Reshaping a nanobody against archaeal SRP19

The target was the signal recognition particle 19 kDa protein (SRP19) from Archaea: MRDHSKWVIWPEYLDARRSRKEGRRVPLNLAIPKPTIKEIIKSAKMLDLNPVYVEDKKYPKNWWASKGLVLVDKKASKEKILKMIAQKIRELRST

The starting nanobody, numbered sequentially along its chain, was: QVQLVQSGGGLVQAGGSLRLSCAASVRLSSLISIGWYRQAPGKQRELVADIFDGGDPTYADSGKGRFTISRDNAKNTVYLQMNRLKPEDTAVYYCHAMGPKGENPNAWGQGTQVTVSS

Folding the sequences together gives this model.
């Protein structure tokens, strides 16, 4: 909300099921199918990006679904941060 | 607004152990996550450990293998067990909760000093 120092991370930016035209912003080889808000928050916390969850007004009680967005610190370019989060999610899923 | 009340901490010799506690004013299951950050002098605040709804923990590399986060849902309390403490662990430790609302206020405890002497 007043976080001028934060990047907005939409789940579709990382979603392997979407084309770049459909909103994906990372290379397909780094993307993850059906990324969740929980995964983005967990990864951002591990990367020390101080995430903040912003719920979708139409679905305020569904923060575990792929609804809403995550704000993260601008510790690098948005493209670099998106790749770092995607990679971290891939690592989390590989356990 | 979630209230977080911390206890524990203090001065300990290197190799020693401390247990930090954080009591929440709400049921832990109503939070997205609750856990611990720390801030050493001259450094940025960093994650130490976190528990998400459902009980799955996350650990930062700095304390991995030495620190254990746990919770007692009946007492609405989360704990950080810190073993084999090093002088590098000296910091103010903050309990942090992320609530279920999109208002985005982080809830923070008051902070607890941990000092590890060599």
């Amino acid at each position: 909300m007043r976080d001028h120092s934060k990047w907005v991370i939409w789940p579709e930016y990382l979603d392997a099921r979407r084309s770049r035209k459909e909103g994906r912003r990372v290379p397909l080889n780094l993307a993850i199918p059906k990324p969740t808000i929980k995964e983005i928050i967990k990864s951002a916390k591990m990367l020390d990006l101080n995430p903040v969850y912003v719920e979708d007004k139409k679905y305020p009680k569904n923060w575990w679904a792929s609804k809403g967005l995550v704000l993260v610190d601008k510790k690098a370019s948005k493209e670099k941060i998106l790749k770092m989060i995607a990679q971290k999610i891939r690592e989390l899923r590989s356990t | 607004q979630v209230q977080l009340v911390q206890s524990g901490g203090g001065l300990v010799q290197a190799g020693g152990s401390l247990r930090l506690s954080c009591a929440a004013s709400v049921r832990l299951s109503s939070l997205i996550s609750i856990g611990w950050y720390r801030q050493a002098p001259g450094k940025q605040r960093e994650l130490v450990a976190d528990i998400f709804d459902g009980g799955d923990p996350t650990y930062a590399d700095s304390g991995k293998g030495r620190f254990t986060i746990s919770r007692d849902n009946a007492k609405n309390t989360v704990y950080l067990q810190m073993n084999r403490l090093k002088p590098e662990d000296t910091a103010v430790y903050y309990c942090h909760a992320m609530g279920p609302k999109g208002e985005n206020p982080n809830a923070w405890g008051q902070g607890t000093q941990v000092t590890v002497s060599s």

Nothing was measured in a lab, so every structure and every effect described here is a computed prediction.

Round 1 tried P100D in the binder's CDR3, where Pro100 grazed the target's Glu55 and Trp63. Predicted binding fell sharply, and the variant could not be placed reliably on the target. Such light contacts did not explain the drop, though the starting loop may have relied on proline's stiffness.

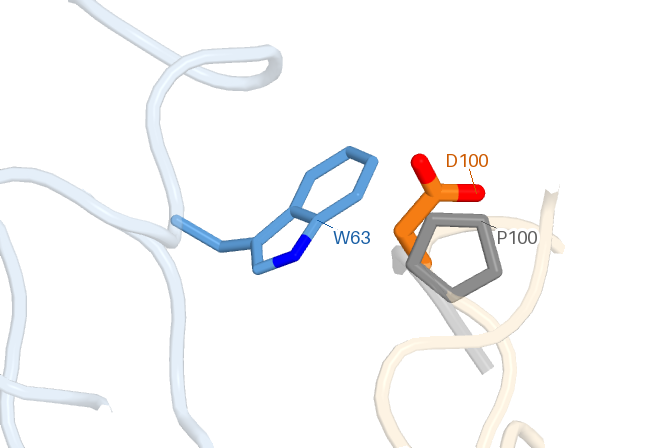
P100D laid onto the earlier pose near Trp63, with the old side chain in gray, the new one in orange and target residues in blue. These views use one predicted model apiece and draw its polar contacts as dashes; only those that persist from model to model count as bonds in the text.

Round 2 made K101D next door, at a lysine that brushed the target's Tyr53 and Glu55. With this substitution, modelled binding appeared greatly diminished, and no dependable pose emerged. Turning a positive charge negative so near Glu55 may have caused repulsion.

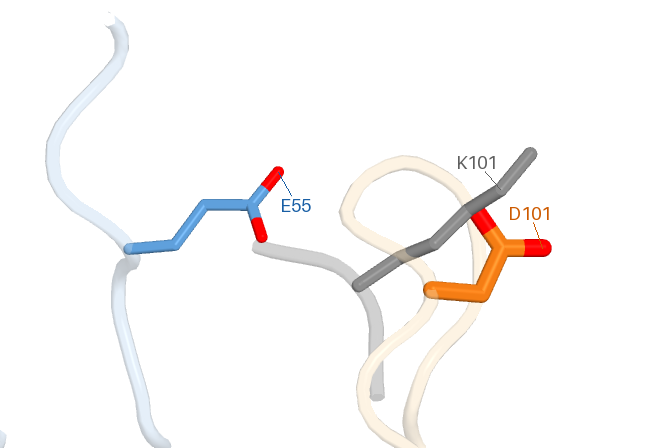
K101D laid onto the earlier pose, beside the target's Glu55.

Round 3 paired M98F with K101V. The binder's Met98 rested against the target's Ile41 and Pro51, while Lys101 lay lightly by Tyr53 and Glu55. The variant was predicted to bind far less strongly than the starting design, and its placement was uncertain. A rigid ring may not have fitted where flexible methionine did, but valine could equally have been responsible.

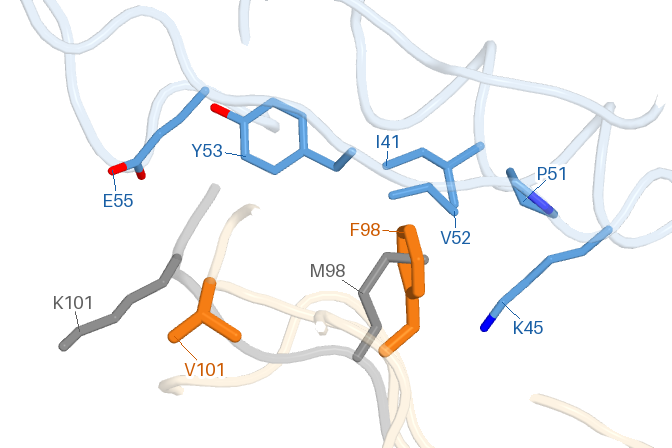
M98F and K101V with the target's Ile41, Lys45, Pro51, Tyr53 and Glu55.

Round 4 reversed a charge in CDR3 with E103R. Glu103 had no lasting contact with the target. Predicted binding went up, making this the best design so far. Arginine made no lasting contact either, so the contacts left the gain unexplained. A more positive loop may simply have suited the neighborhood of the target's Glu55.

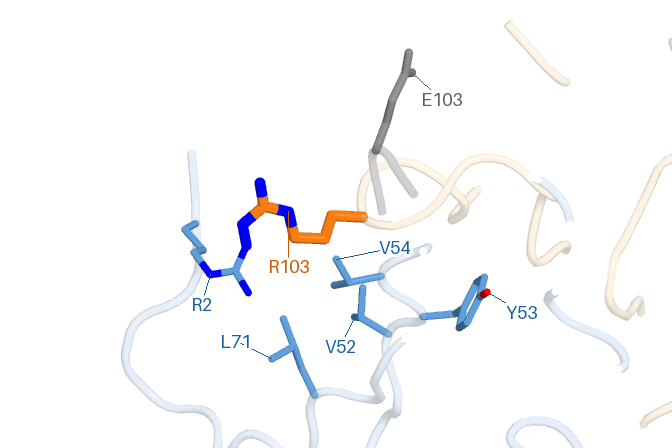
E103R with the target's Arg2, Val52, Tyr53, Val54 and Leu71.

Round 5 added I32L in CDR1 and T58L in CDR2. Ile32 sat against the target's Ile41, Tyr53 and Trp63, and Thr58 against Met46. In the presence of both leucines, computed binding appeared enhanced, and both were carried forward.

Leu32 kept Ile41 and Trp63, while Leu58 spread across Lys42, Lys45 and Met46 on the target's helix. Elsewhere, the binder's Tyr37 gained a hydrogen bond to Lys45, Phe52 settled against that same lysine, and Asp53 formed a salt bridge with Lys38. Lysine has a long, greasy stem beneath its charge, so leucine at 58 plausibly covered more nonpolar surface than threonine had. Neither substitution was tested alone.

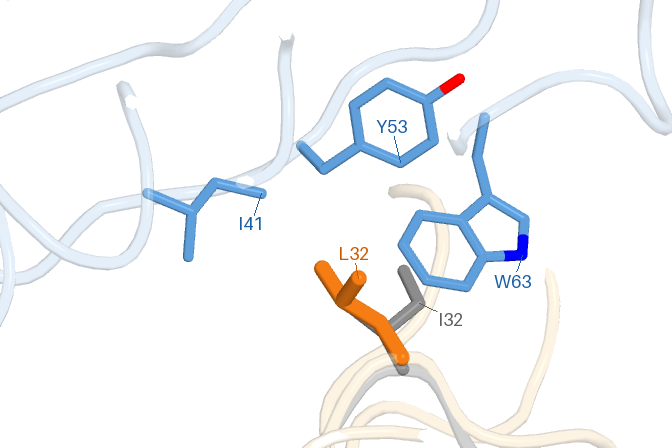
I32L among the target's Ile41, Tyr53 and Trp63.

Round 6 combined D50Y and F52W in CDR2. Asp50 lay against the target's Lys45 and formed a salt bridge with it, and Phe52 covered Lys38, Ile41, Lys42 and Lys45. The variant seemed, by prediction, to bind much less strongly than the best design so far, with no trustworthy pose. Losing the charge pair, crowding the helix with two larger rings, or both could have been the cause.

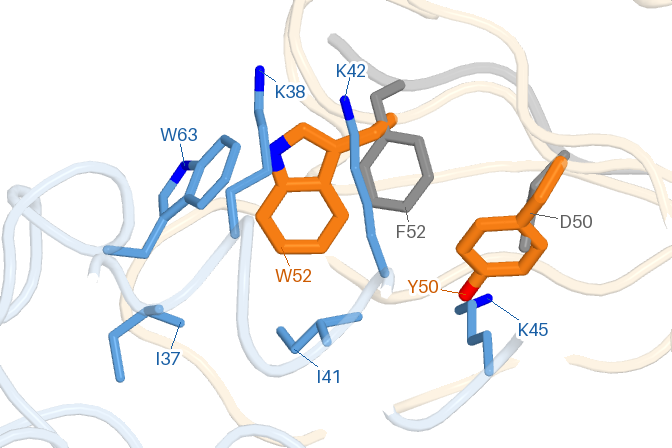
D50Y and F52W laid onto the earlier pose, with the target's Lys38, Ile41, Lys42 and Lys45.

Round 7 tried D56Y and R103Y. The binder's Asp56 made salt bridges with the target's Lys38 and Lys42, and Arg103 had by now found one with Glu55. Expected binding dropped steeply, and the complex became uncertain. Neutral tyrosines could replace neither charge pairing, which probably mattered, though the loss could not be divided between them.

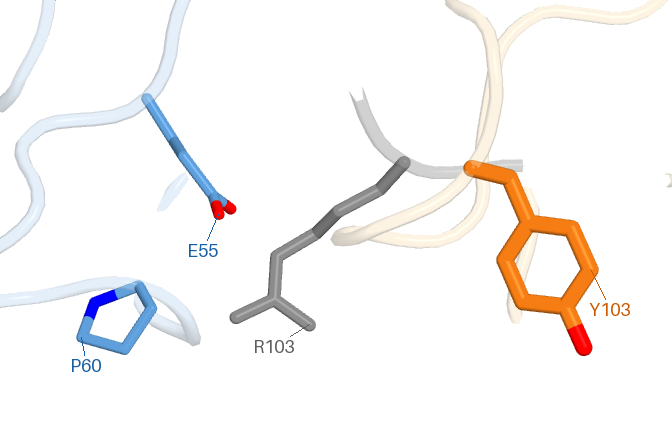
R103Y laid onto the earlier pose, near the target's Glu55 and Pro60.

Round 8 made L58G and G99T. Leu58 covered the target's Lys42, Lys45 and Met46, and Gly99 just reached Tyr53. With these substitutions, predicted binding appeared severely weakened, and no reliable arrangement was found. Glycine at 58 left no side chain to cover the helix, while threonine at 99 may have denied CDR3 a tight turn or close approach.

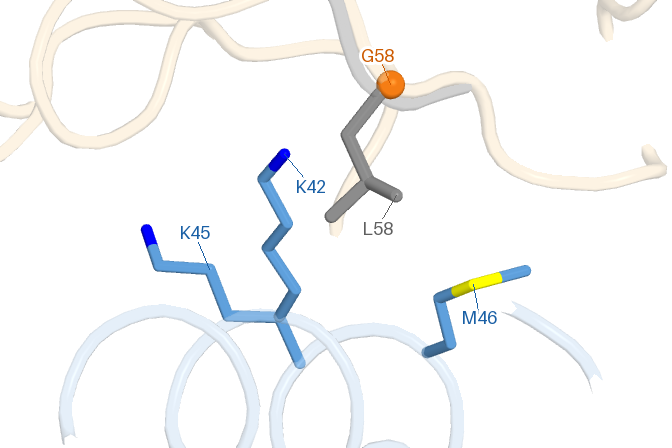
L58G laid onto the earlier pose, with the target's Lys42, Lys45 and Met46.

Round 9 tested M98I alone, at a methionine nestled against the target's Ile41, Pro51 and Val52. This variant was modelled to bind far less strongly than the best design so far. Ile98 kept Ile41 but traded Pro51 and Val52 for Trp63. The binder's Leu32 picked up Lys38 and its Pro105 picked up Tyr53, but Tyr37 and Phe52 lost Lys45, and Leu58 lost Lys42. Together with round 3, this suggested that the space between the target's helix and strand suited a long, unbranched, flexible side chain.

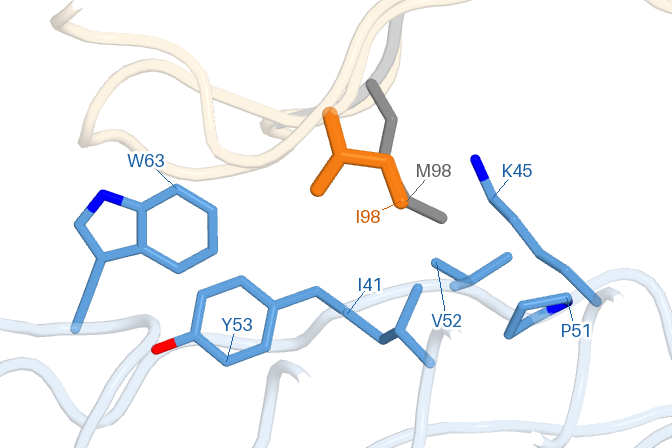
M98I with the target's Ile41, Pro51, Val52 and Trp63.

Round 10 introduced G54W in CDR2, where glycine only skimmed the target's Lys38. Predicted binding went down a long way, leaving no credible pose. The largest side chain may have found no room by the helix, or the loop may have needed a backbone shape that glycine adopts most easily.

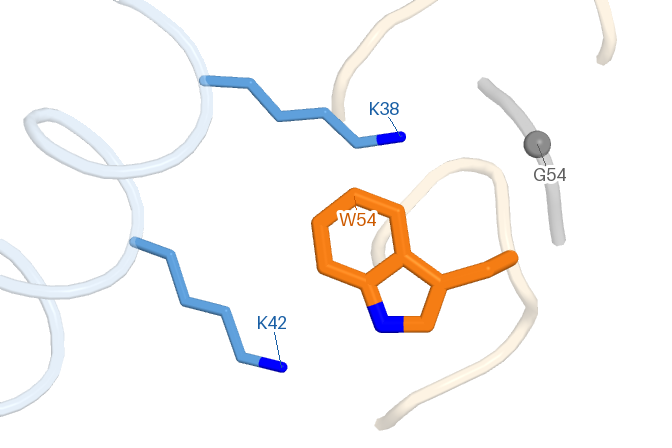
G54W near the target's Lys38 and Lys42.

Round 11 combined P100D and K101A. In the best design so far, Pro100 lay against the target's Tyr53 and Glu55. Lys101 touched Val52 and Val54, and its backbone hydrogen-bonded to the backbone of Tyr53. With the pair in place, computed binding appeared enhanced, and both substitutions were kept.

Asp100 retained both contacts and added a hydrogen bond to the backbone of Glu55, despite the like charge nearby. Ala101 preserved the backbone bond, which needs no long side chain. The binder's Asn106 gained a hydrogen bond to the backbone of Pro51, and Leu32 regained Tyr53, while Tyr37 and Phe52 let go of Lys45 and Asp53 lost its bridge to Lys38. Closer bonding along the target's strand probably outweighed those losses. P100D had fared badly in round 1, so its effect seemed to depend on context, whether Ala101, the substitutions kept earlier, or both.

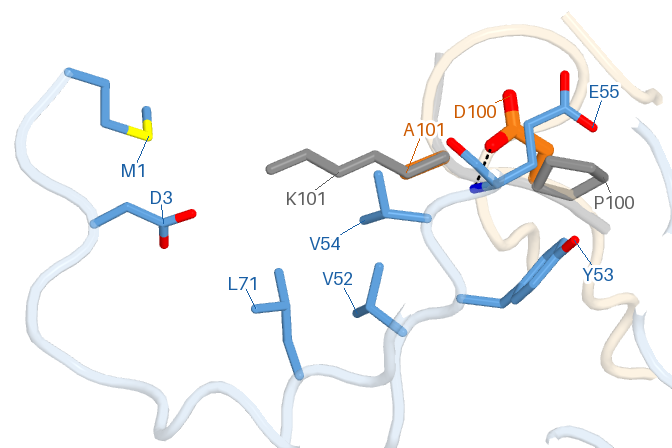
P100D and K101A along the target's Val52, Tyr53, Val54 and Glu55.

Round 12 tried S30D in CDR1 with D100F. Ser30 grazed the target's Lys61 and Trp63, and Asp100 touched Tyr53 and held the backbone of Glu55. The variant was expected to bind much less strongly than the best design so far. Asp30 made no lasting contact, and Phe100 kept only Tyr53. The binder's Phe52 and Asp53 recovered their lysine contacts, but Ser33 lost its hydrogen bond to Lys45, Ala101 its backbone bond to Tyr53, and Arg103 its bridge to Glu55. A ring unable to make aspartate's hydrogen bond may have loosened CDR3 from the strand.

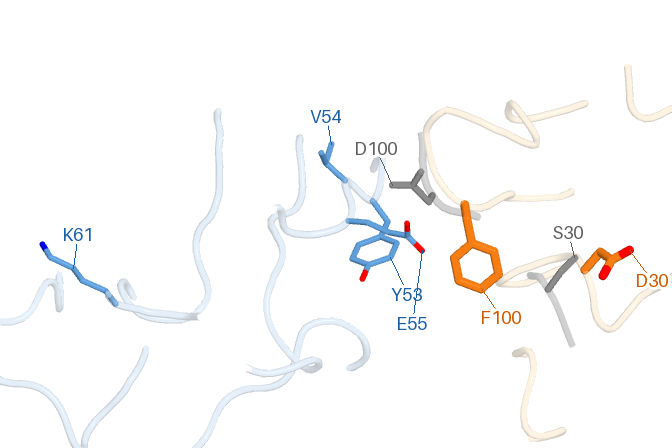
S30D and D100F with the target's Tyr53, Val54, Glu55 and Lys61.

Round 13 paired F52Y with D56G. Phe52 lay over the target's Lys38, Ile41 and Lys42, and Asp56 bridged those two lysines. Modelled binding fell heavily, and the binder's position became unclear. As in round 7, removing Asp56 accompanied a large loss, although tyrosine's added hydroxyl might also have fitted poorly.

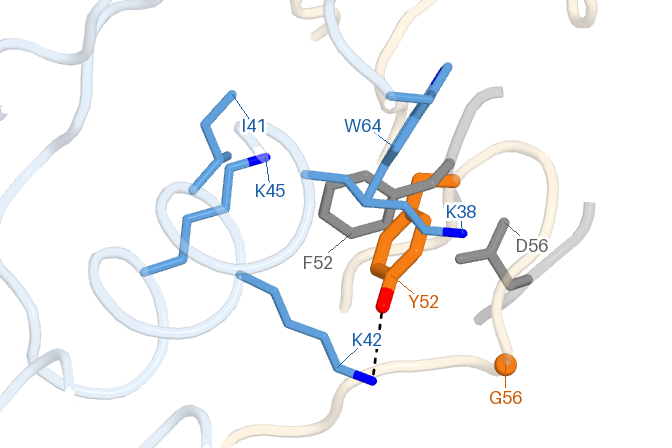
F52Y and D56G with the target's Lys38, Ile41, Lys42, Lys45 and Trp64.

Round 14 made P57T at a CDR2 proline with no regular target contact. In its presence, predicted binding appeared essentially unaffected. Threonine stayed clear of the target too, which likely explained the tolerance, and the substitution was not kept.

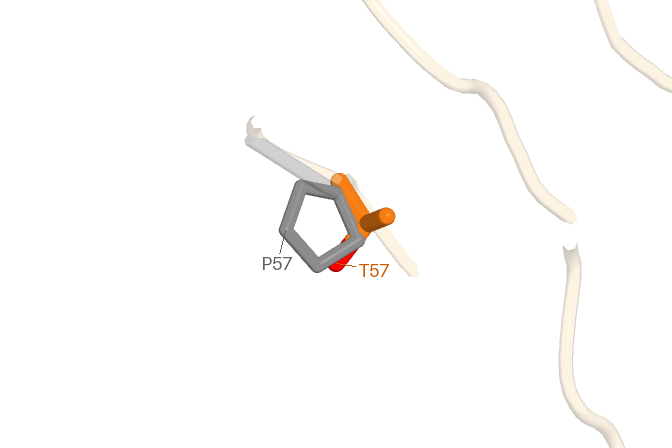
P57T, with no target residue close enough to be drawn.

Round 15 combined F52W and D100N. Phe52 covered the target's Lys38, Ile41 and Lys42, while Asp100 engaged Tyr53 and Glu55. The variant seemed, in the prediction, to bind far less strongly than the best design so far. Trp52 added Lys45 to its contacts, but Asn100 left the strand and only brushed Trp63. The binder's Leu32 lost Ile41, Asp50 no longer lay snugly against Lys45, and Met98 lost Pro51. The larger ring may have displaced its neighbors, or asparagine may have been a poor stand-in despite removing the like charge.

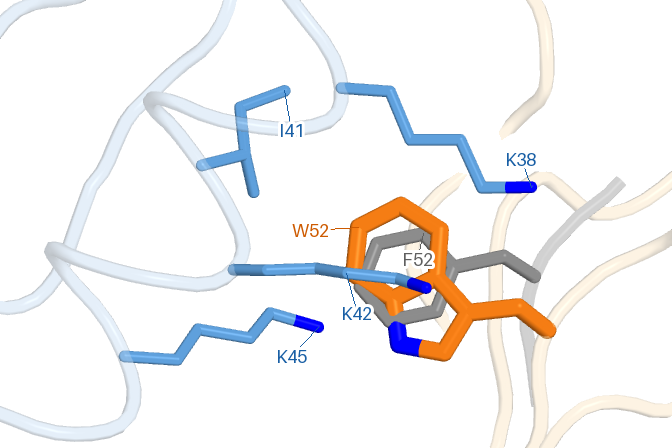
F52W against the target's Lys38, Ile41, Lys42 and Lys45.

Round 16 tested Y59F and G99L. The binder's Tyr59 and Gly99 made only glancing contact with the target's Met46 and Tyr53, respectively. Computed binding dropped a great deal. Phe59 still skimmed Met46, but Leu99 made no lasting contact, the pose shifted, and Asp100 lost Tyr53 and its bond to Glu55. With round 8, this hinted that position 99 had little room for a side chain, though it was never changed alone.

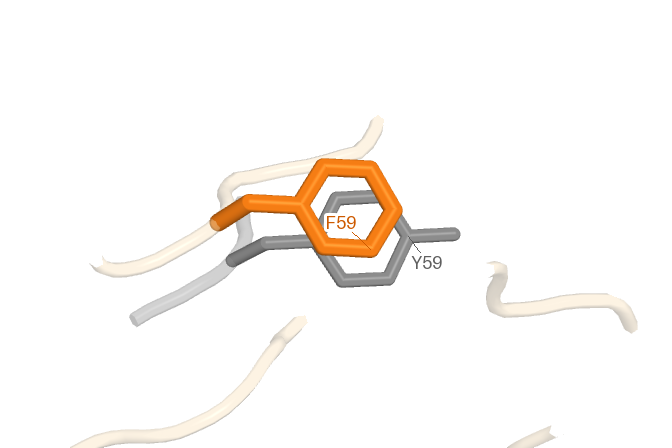
Y59F, with no target residue within drawing distance.

Round 17 tried S30D by itself, at the serine that grazed the target's Lys61 and Trp63. With this substitution, predicted binding appeared about the same, and it was not kept. Asp30 did form a salt bridge with Lys61, but a charge pair at the edge of an interface may gain little over contact with water. The result also pointed to D100F as the likelier cause of the loss in round 12.

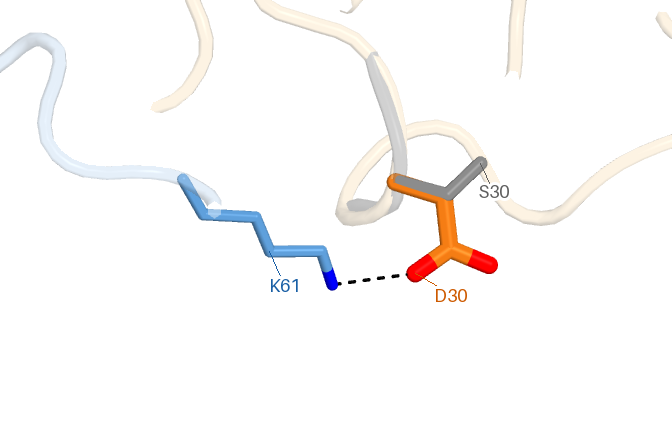
S30D beside the target's Lys61.

The best design overall came from round 11 and carried I32L, T58L, P100D, K101A and E103R. It had a confidently modelled interface and was predicted to bind far better than the start.

Its sequence was: QVQLVQSGGGLVQAGGSLRLSCAASVRLSSLLSIGWYRQAPGKQRELVADIFDGGDPLYADSGKGRFTISRDNAKNTVYLQMNRLKPEDTAVYYCHAMGDAGRNPNAWGQGTQVTVSS

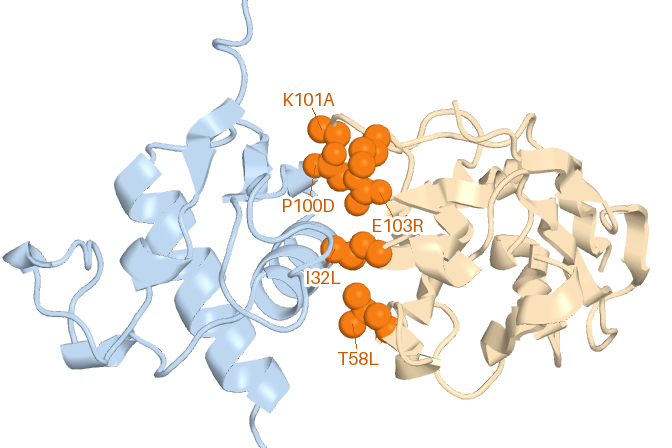
The final complex, with the target in pale blue, the binder in pale orange and the side chains that differ from the start as orange spheres.

Along the target's helix, the predictions favored a binder that met the lysines with both charge and nonpolar surface. The binder's Asp50 and Ser33 held the tip of Lys45 and Leu47 lay against it, while Asp56 paired with Lys38 and Lys42. Phe52 and Leu58 covered the lysine stems along with Ile41 and Met46. Flexible Met98 reached Ile41 and Pro51, Leu32 filled the patch of Ile41, Tyr53 and Trp63, and Asp53 hydrogen-bonded to Trp63.

Along the target's strand and its flanking loops, the predictions favored hydrogen bonds to the backbone, made by the binder's Asp100, Ala101 and Asn106, with a positive Arg103 to meet Glu55. They disfavored isoleucine at 98, tryptophan at 54 and aspartate at 101. With less certainty, because these changes came in pairs, they also argued against removing the acids at 50, 56 or 100, enlarging Phe52, stripping Leu58 or giving Gly99 a side chain.